Interviewer: The target is the water stress and hypersensitive response domain-containing protein from Mesangiospermae.

Target sequence: MTTSLLDKAKEFVVDKLAGVPKPEGSVTDVDLKDVNTDSVEYLAKVSVTNPYDHGIPICDISFTFHSAGREIANGKVPDPGSLKAKDMTVLDIPVLVPYSILLNLARDVGADWDIDYELKIGLTIDLPIVGDITIPISSKGEIKLPTFTDIF

Starting antibody Fv: VH: EVQLVQSGAEVKKPGESLKISCKGSGYTLTLAKYGWVRQMPGKGLEWMGDIITEDSSTTYSEKFKVQVTISADKSISTAYLQWSSLKASDTAMYYCARLDPPPRKDNDNVKLYWGQGTLVTVSS VL: DIVMTQTPLSLSVTPGQPASISCRSSQSLLDSDGDNNLHWYLQKPGQSPQLLIYKASNRYSGVPDRFSGSGSGTDFTLKISRVEAEDVGVYYCSQRVTKSATFGQGTKVEIK

Predicted complex (target, then binder):
């Protein structure tokens, strides 16, 4: 009997904490950074606001990069650091895409040199008392394919 | 610095085969577009075709489509132009050109390089 | 194939004077991105071609500002505001709006 009432009390406490303030993030820029030997590097910048008066450790930053209904890249950011207390933190996410994938996308879109993308980010942080939570951050947009100028 | 060096001048007889080359040097980028341009003696420029090195996708001028073969070896940054049977009318200067993709974000700068030309003389 | 017609085919210019070369195409060179796919090359005596202007009006890296390109659709012009001795050679217009690139027949520029 007391176990059932205790379970109800725990469920009530969890519901009360459902409104705990969470850091909020958005992707502010996704752009071509570099052209490497066999791949293109895009750089995504993510702005995350920390509403707490103390720093928040980042446990993990994972991402998937999609175009034309397909995942074309994924990864994790090593050593992601922490969110600054009562401040905005800018996180850099390098996304490497092989040339073969980009050429196939260019052929699929025909004469359109911009492709639609979706970047999905899982930001995992360690909050006091609550523990680890994952904040989903996503962005849709267009990026310019590294295609040749029509000189010949 | 990037350079395109073409193979040396050739003197051939009608019916002979020939493969000339255009080698890029000075960087490690494997993604490029190589084009071939013919210039007959005293005449203008004619585009023959091009090739993308990453997947060897090739586009030919209709005039040259059955007369030549364009190929590439991306591992050595080299494009080739090849005839199986030369004719006297193939006597010309042959230029190669290399076009690179954009090097940096928000940069749509054209980077176009030319080889020095290969003179091919076909006479009986 | 798109036919590119240049006029004049030959031009003799006093040093320091302006020069103008016309290029006309048999079809519009406006591409799907809204750019005019018209390019200008110079071939100096005994040399490989070099790009001067791309997409009608953009100067290639290192090209002096005395060279300018203009036009749209089917009619294009290359202008040299003050011809210098180093500008001697044959000028070609070209296009790649289709899967086949084509060149104009060339305009020979000489110094008087």
């Amino acid at each position: 009997m007391t176990t059932s009432l205790l379970d109800k009390a725990k469920e009530f406490v969890v519901d009360k904490l459902a409104g705990v303030p969470k850091p909020e993030g958005s992707v502010t820029d996704v752009d071509l950074k570099d052209v490497n030997t066999d791949s293109v590097e895009y750089l995504a910048k993510v702005s995350v606001t920390n509403p707490y008066d103390h720093g928040i450790p980042i446990c993990d930053i994972s991402f998937t990069f999609h175009s034309a209904g397909r995942e074309i890249a994924n990864g994790k950011v090593p050593d992601p650091g922490s969110l600054k207390a009562k401040d905005m933190t800018v996180l850099d996410i390098p996304v490497l895409v092989p040339y073969s994938i980009l050429l196939n996308l260019a052929r699929d879109v025909g004469a359109d040199w911009d492709i639609d993308y979706e970047l999905k980010i899982g930001l995992t942080i360690d909050l006091p008392i609550v523990g680890d939570i994952t904040i989903p951050i996503s962005s849709k947009g267009e990026i310019k394919l590294p295609t040749f100028t029509d000189i010949f | 610095e990037v350079q395109l060096v073409q193979s040396g001048a050739e003197v051939k007889k009608p019916g002979e085969s020939l493969k000339i080359s255009c080698k890029g040097s000075g960087y490690t980028l494997t993604l490029a577009k190589y084009g071939w341009v013919r210039q007959m003696p005293g005449k203008g420029l004619e585009w023959m075709g091009d090739i993308i090195t990453e997947d060897s996708s090739t586009t030919y001028s209709e005039k040259f489509k059955v007369q030549v073969t364009i190929s590439a070896d991306k591992s050595i940054s080299t494009a080739y132009l090849q005839w199986s049977s030369l004719k006297a009318s193939d006597t010309a200067m042959y230029y190669c050109a290399r076009l690179d993709p954009p090097p940096r974000k928000d940069n749509d700068n054209v980077k176009l390089y030319w080889g020095q030309g290969t003179l091919v003389t076909v006479s009986s | 194939d798109i036919v590119m017609t240049q006029t004049p085919l030959s031009l003799s210019v006093t040093p320091g004077q302006p020069a103008s070369i016309s290029c006309r195409s048999s079809q519009s060179l406006l591409d799907s991105d809204g750019d005019n796919n018209l390019h200008w090359y110079l071939q100096k005596p005994g040399q490989s071609p070099q790009l001067l202007i791309y997409k009608a009006s953009n100067r290639y890296s290192g090209v002096p500002d005395r060279f300018s390109g203009s036009g749209s659709g089917t009619d294009f012009t290359l202008k040299i505001s003050r011809v210098e001795a180093e500008d001697v050679g044959v000028y070609y217009c070209s296009q790649r709006v289709t899967k086949s690139a084509t060149f104009g027949q060339g305009t020979k520029v000489e110094i008087k």

Designer: Every verdict on binding here comes from a prediction of the interface, so structures and outcomes alike are computed, not measured.

Interviewer: Numbering the antibody's heavy chain (HC) and light chain (LC) each sequentially, what does HC L99N do?

Designer: HC Leu99, in CDR-H3, rests against target Phe148 and Phe152. The mutant ranks about level with the starting design, which stays the baseline. Its pose is too uncertain to show why a polar residue is tolerated.

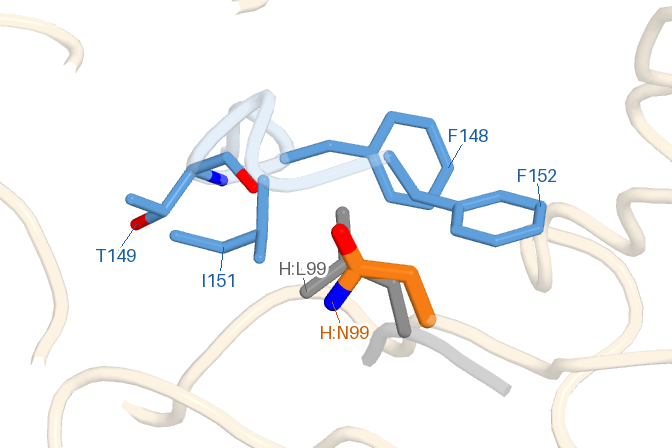
HC L99N near target Phe148, Ile151 and Phe152, with the old side chain gray, the new one orange and target residues blue. Dashes in these pictures mark polar contacts in a single prediction; some don't hold up in repeat predictions, and the text doesn't count them.

Interviewer: What about HC T28L?

Designer: HC Thr28, in CDR-H1, only grazes target Thr37. The predicted effect is positive, and this becomes the baseline. Leucine also just grazes Thr37, so the benefit may be indirect: HC Tyr27 now meets target Thr37, HC Pro101 meets target Pro146, and HC Arg104 replaces HC Lys105 in a salt bridge to target Asp31.

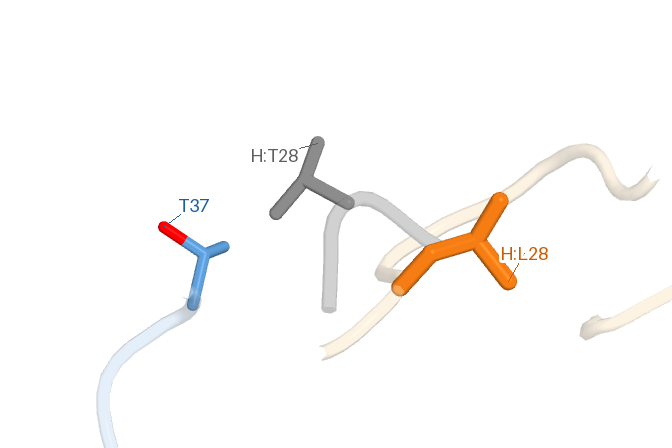
HC T28L beside target Thr37.

Interviewer: And HC P102T, in CDR-H3?

Designer: The proline lightly brushes target Pro146, Thr147 and Thr149. The ranking hardly moves, so the baseline stands. Threonine makes a backbone-to-backbone hydrogen bond with target Thr147, perhaps offset by HC Pro101 losing contact with target Pro146.

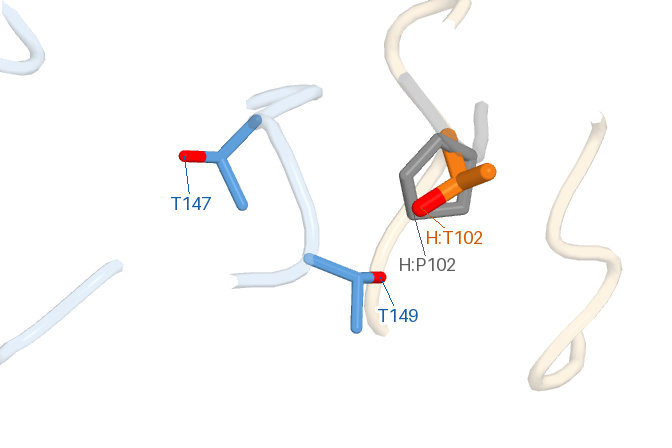
HC P102T with target Thr147 and Thr149.

Interviewer: How does HC K33Y fare?

Designer: HC Lys33, in CDR-H1, lies against target Phe148 and Phe152 and hydrogen-bonds to the latter's backbone. The calculation strongly disfavors the mutant. No reliable pose emerges, but a rigid ring plausibly cannot replace a flexible chain with a charged tip.

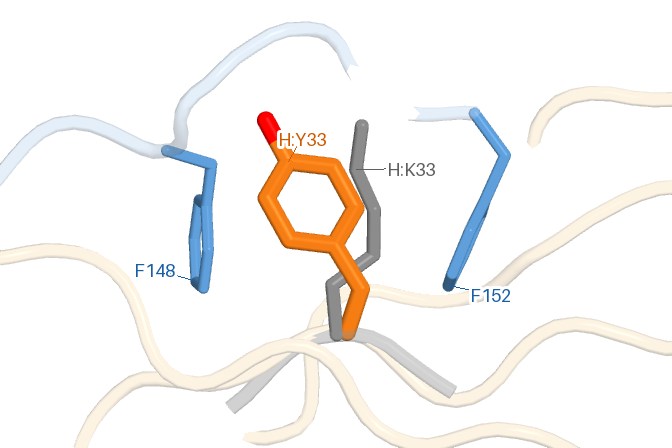
HC K33Y laid onto the earlier design's pose, with target Phe148 and Phe152.

Interviewer: What happens with HC L29I?

Designer: This CDR-H1 leucine contacts target Val35. The predicted effect is neutral, and leucine stays. Isoleucine meets target Thr37 and Tyr99 instead, while elsewhere one hydrogen bond appears and another goes, along with the salt bridge to target Asp31. These changes may cancel.

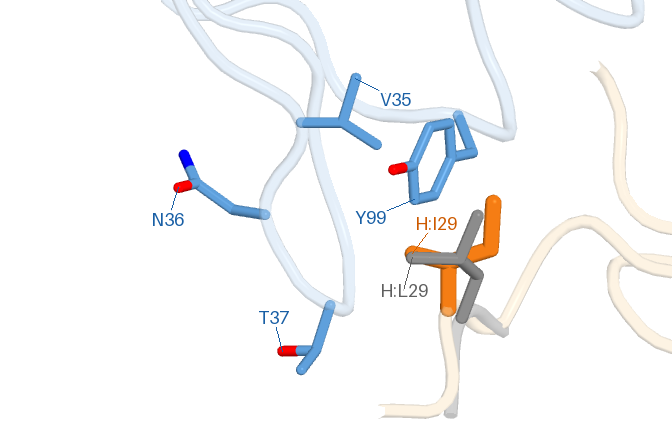
HC L29I among target Val35, Thr37 and Tyr99.

Interviewer: And HC P102I?

Designer: It replaces the same proline that skims target Pro146, Thr147 and Thr149. This mutant ranks better and becomes the baseline. Isoleucine forms the backbone hydrogen bond to target Thr147 that threonine does, but also packs against that residue. The added nonpolar contact probably makes the difference.

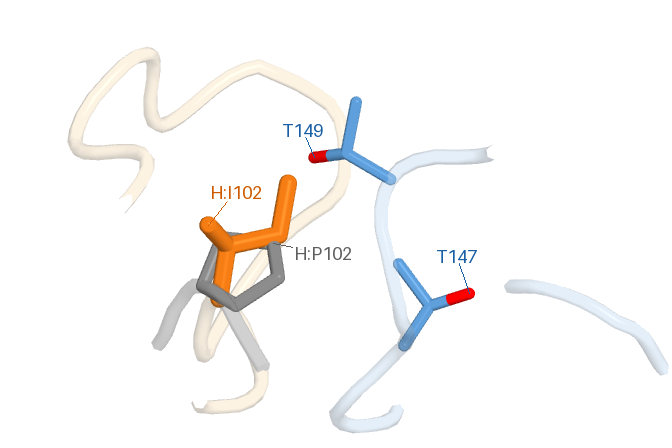
HC P102I with target Thr147 and Thr149.

Interviewer: What does HC Y27T do?

Designer: HC Tyr27, in CDR-H1, leans on target Thr37. The mutant is a poorer predicted binder. Threonine keeps no stable target contact, probably because it is too short. The salt bridge to target Asp31 also disappears, although HC Lys33 gains one with target Asp150.

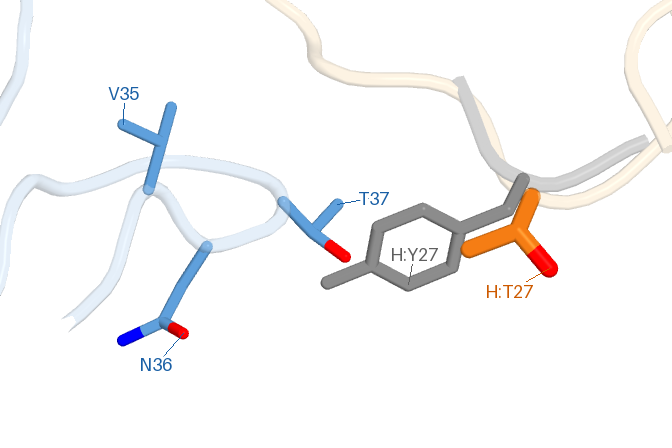
HC Y27T near target Val35, Asn36 and Thr37.

Interviewer: And HC Y27V?

Designer: Again the tyrosine on target Thr37 is replaced, and the mutant ranks worse. Valine finds no lasting contact either. Since small polar and small nonpolar residues both lose ground, the ring's reach seems to matter.

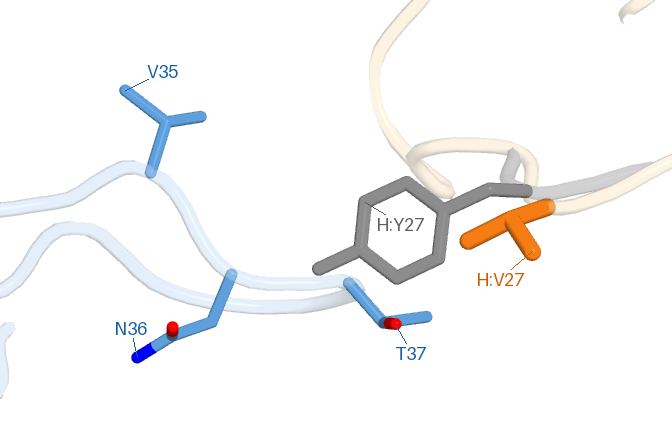
HC Y27V near target Val35, Asn36 and Thr37.

Interviewer: What about HC T30I, in the same loop?

Designer: HC Thr30 hydrogen-bonds to the backbone of target Thr37 through both its backbone and its side chain. The mutation is predicted to destabilize the complex greatly. Isoleucine keeps the backbone pairing and touches target Asp38, but lacks the hydroxyl. That is the likely cost, together with polar links lost elsewhere to target Arg107 and Asp31.

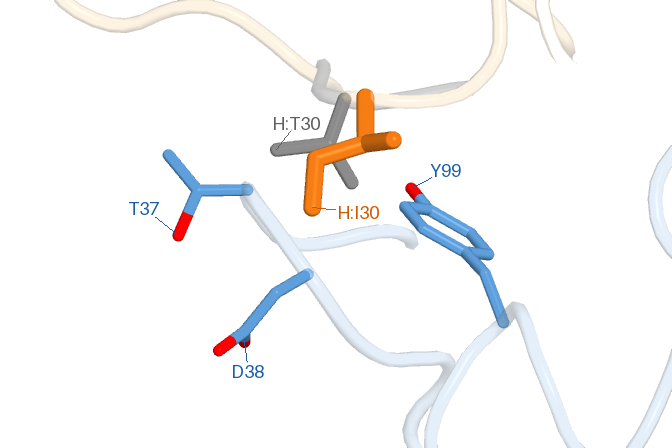
HC T30I with target Thr37, Asp38 and Tyr99.

Interviewer: How does HC P101M compare?

Designer: HC Pro101, in CDR-H3, sits against target Phe148. The predicted effect is negative. Methionine still touches that ring, but HC Lys33, Ile52 and Leu99 no longer do, suggesting that the longer side chain disrupts the pocket around it.

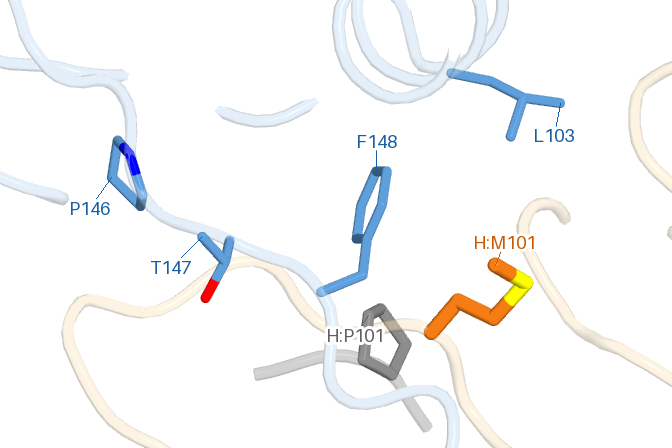
HC P101M with target Leu103, Pro146, Thr147 and Phe148.

Interviewer: And HC E54N, in CDR-H2?

Designer: The glutamate lies along target helix residues Tyr99, Ser100 and Leu103, hydrogen-bonding to the Ser100 backbone. The mutant ranks far worse. Asparagine scarcely reaches target Tyr99, and HC Ser57 loses its hydrogen bond to target Arg107. The shorter side chain probably cannot span the gap to the helix.

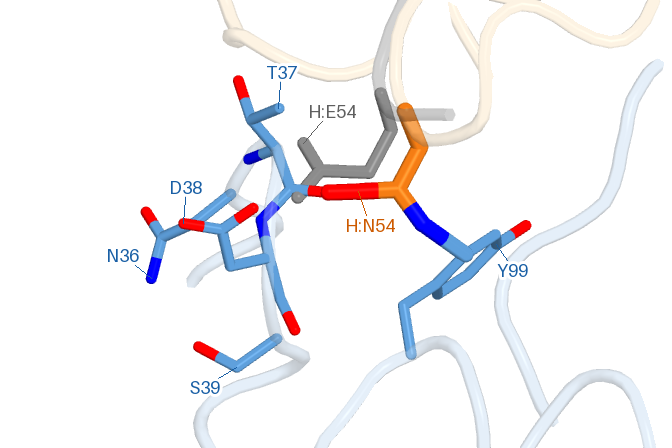
HC E54N, with the old binder laid onto the new pose, near target Thr37, Asp38 and Tyr99.

Interviewer: What comes of HC A32Y?

Designer: HC Ala32, in CDR-H1, makes only glancing contact with target Phe148. The calculation has no real preference, so alanine stays. Tyrosine's contact is just as marginal, and gains and losses elsewhere may balance.

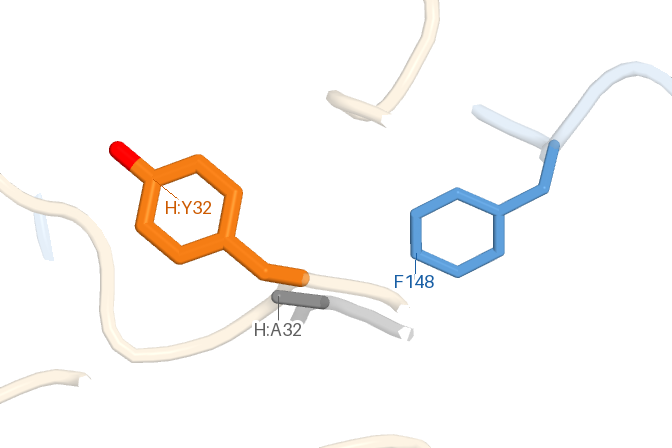
HC A32Y beside target Phe148.

Interviewer: And HC A32D?

Designer: The same alanine at the edge of target Phe148 is replaced, and the calculation disfavors the result. Aspartate holds no steady contact, while HC Leu99 loses target Phe148 and HC Ile102 loses target Thr147. Since tyrosine is tolerated, charge is a likelier cause than size.

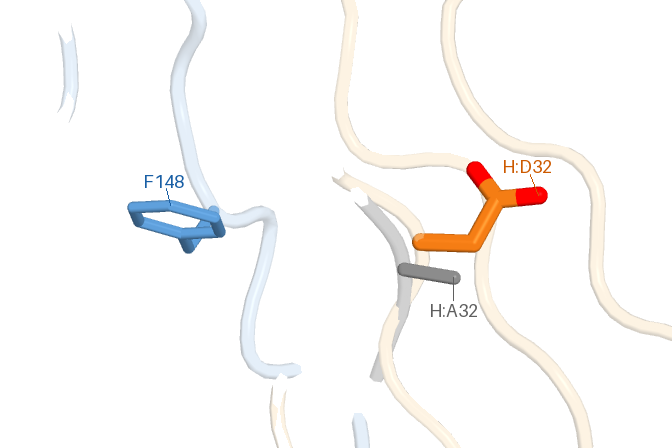
HC A32D beside target Phe148.

Interviewer: What does HC P103F do?

Designer: HC Pro103, in CDR-H3, contacts target Leu32 and Val35. The mutation is predicted to stabilize the complex and joins the baseline. Phenylalanine nestles among target Val35, Val40, Tyr99 and Pro146. HC Leu31 also gains target Pro146, and HC Ile102 gains target Trp113. Covering this hydrophobic patch apparently outweighs losing the salt bridge to target Asp31.

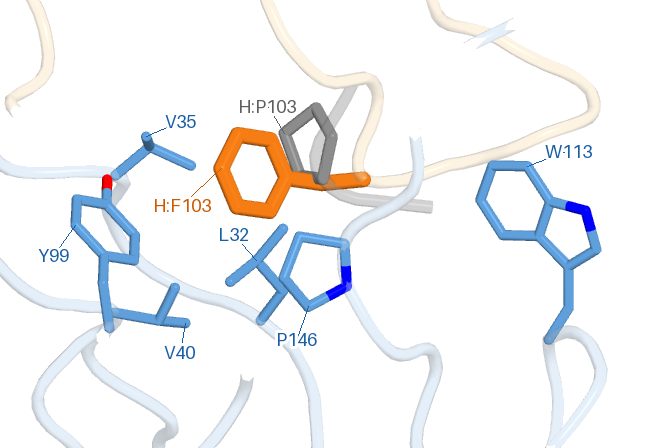
HC P103F among target Val35, Val40, Tyr99 and Pro146.

Interviewer: Which design ranks best overall?

Designer: The one carrying HC T28L, P102I and P103F. It is a far better predicted binder than the start, with moderate confidence in its modelled interface.

Final sequence: VH: EVQLVQSGAEVKKPGESLKISCKGSGYLLTLAKYGWVRQMPGKGLEWMGDIITEDSSTTYSEKFKVQVTISADKSISTAYLQWSSLKASDTAMYYCARLDPIFRKDNDNVKLYWGQGTLVTVSS VL: DIVMTQTPLSLSVTPGQPASISCRSSQSLLDSDGDNNLHWYLQKPGQSPQLLIYKASNRYSGVPDRFSGSGSGTDFTLKISRVEAEDVGVYYCSQRVTKSATFGQGTKVEIK

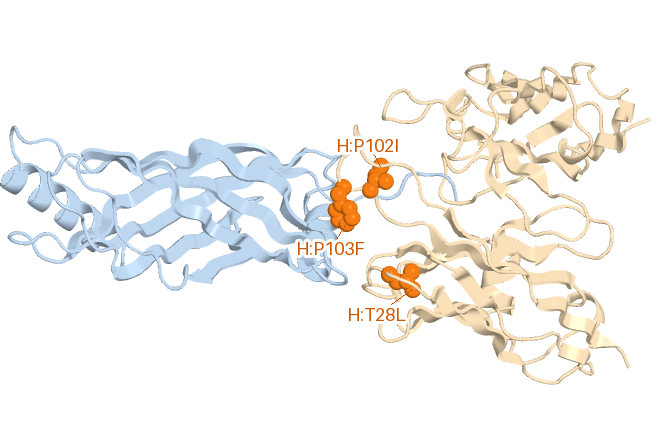
The whole final complex, target pale blue and binder pale orange, with the HC T28L, P102I and P103F side chains as orange spheres.

Interviewer: So what does this target want from a binder?

Designer: The predictions favor hydrophobic CDR-H3 side chains: an aromatic ring at HC 103 for the patch around target Val35 and Tyr99, and isoleucine at HC 102 to add packing to the backbone bond with target Thr147. Around target Phe148 and Phe152, they favor keeping compact HC Pro101 and flexible HC Lys33. Nearby, LC Asn37, His39, Tyr54 and Arg96 hold target residues Asp150 to Phe152 in the model, though no mutant tests them.

They also favor a large ring at HC 27 and a hydroxyl at HC 30, both for target Thr37, and glutamate's reach at HC 54 for the helix. They disfavor shortening HC 27 or 54, removing the HC 30 hydroxyl, and placing tyrosine at HC 33, methionine at HC 101 or aspartate at HC 32, all close to target Phe148.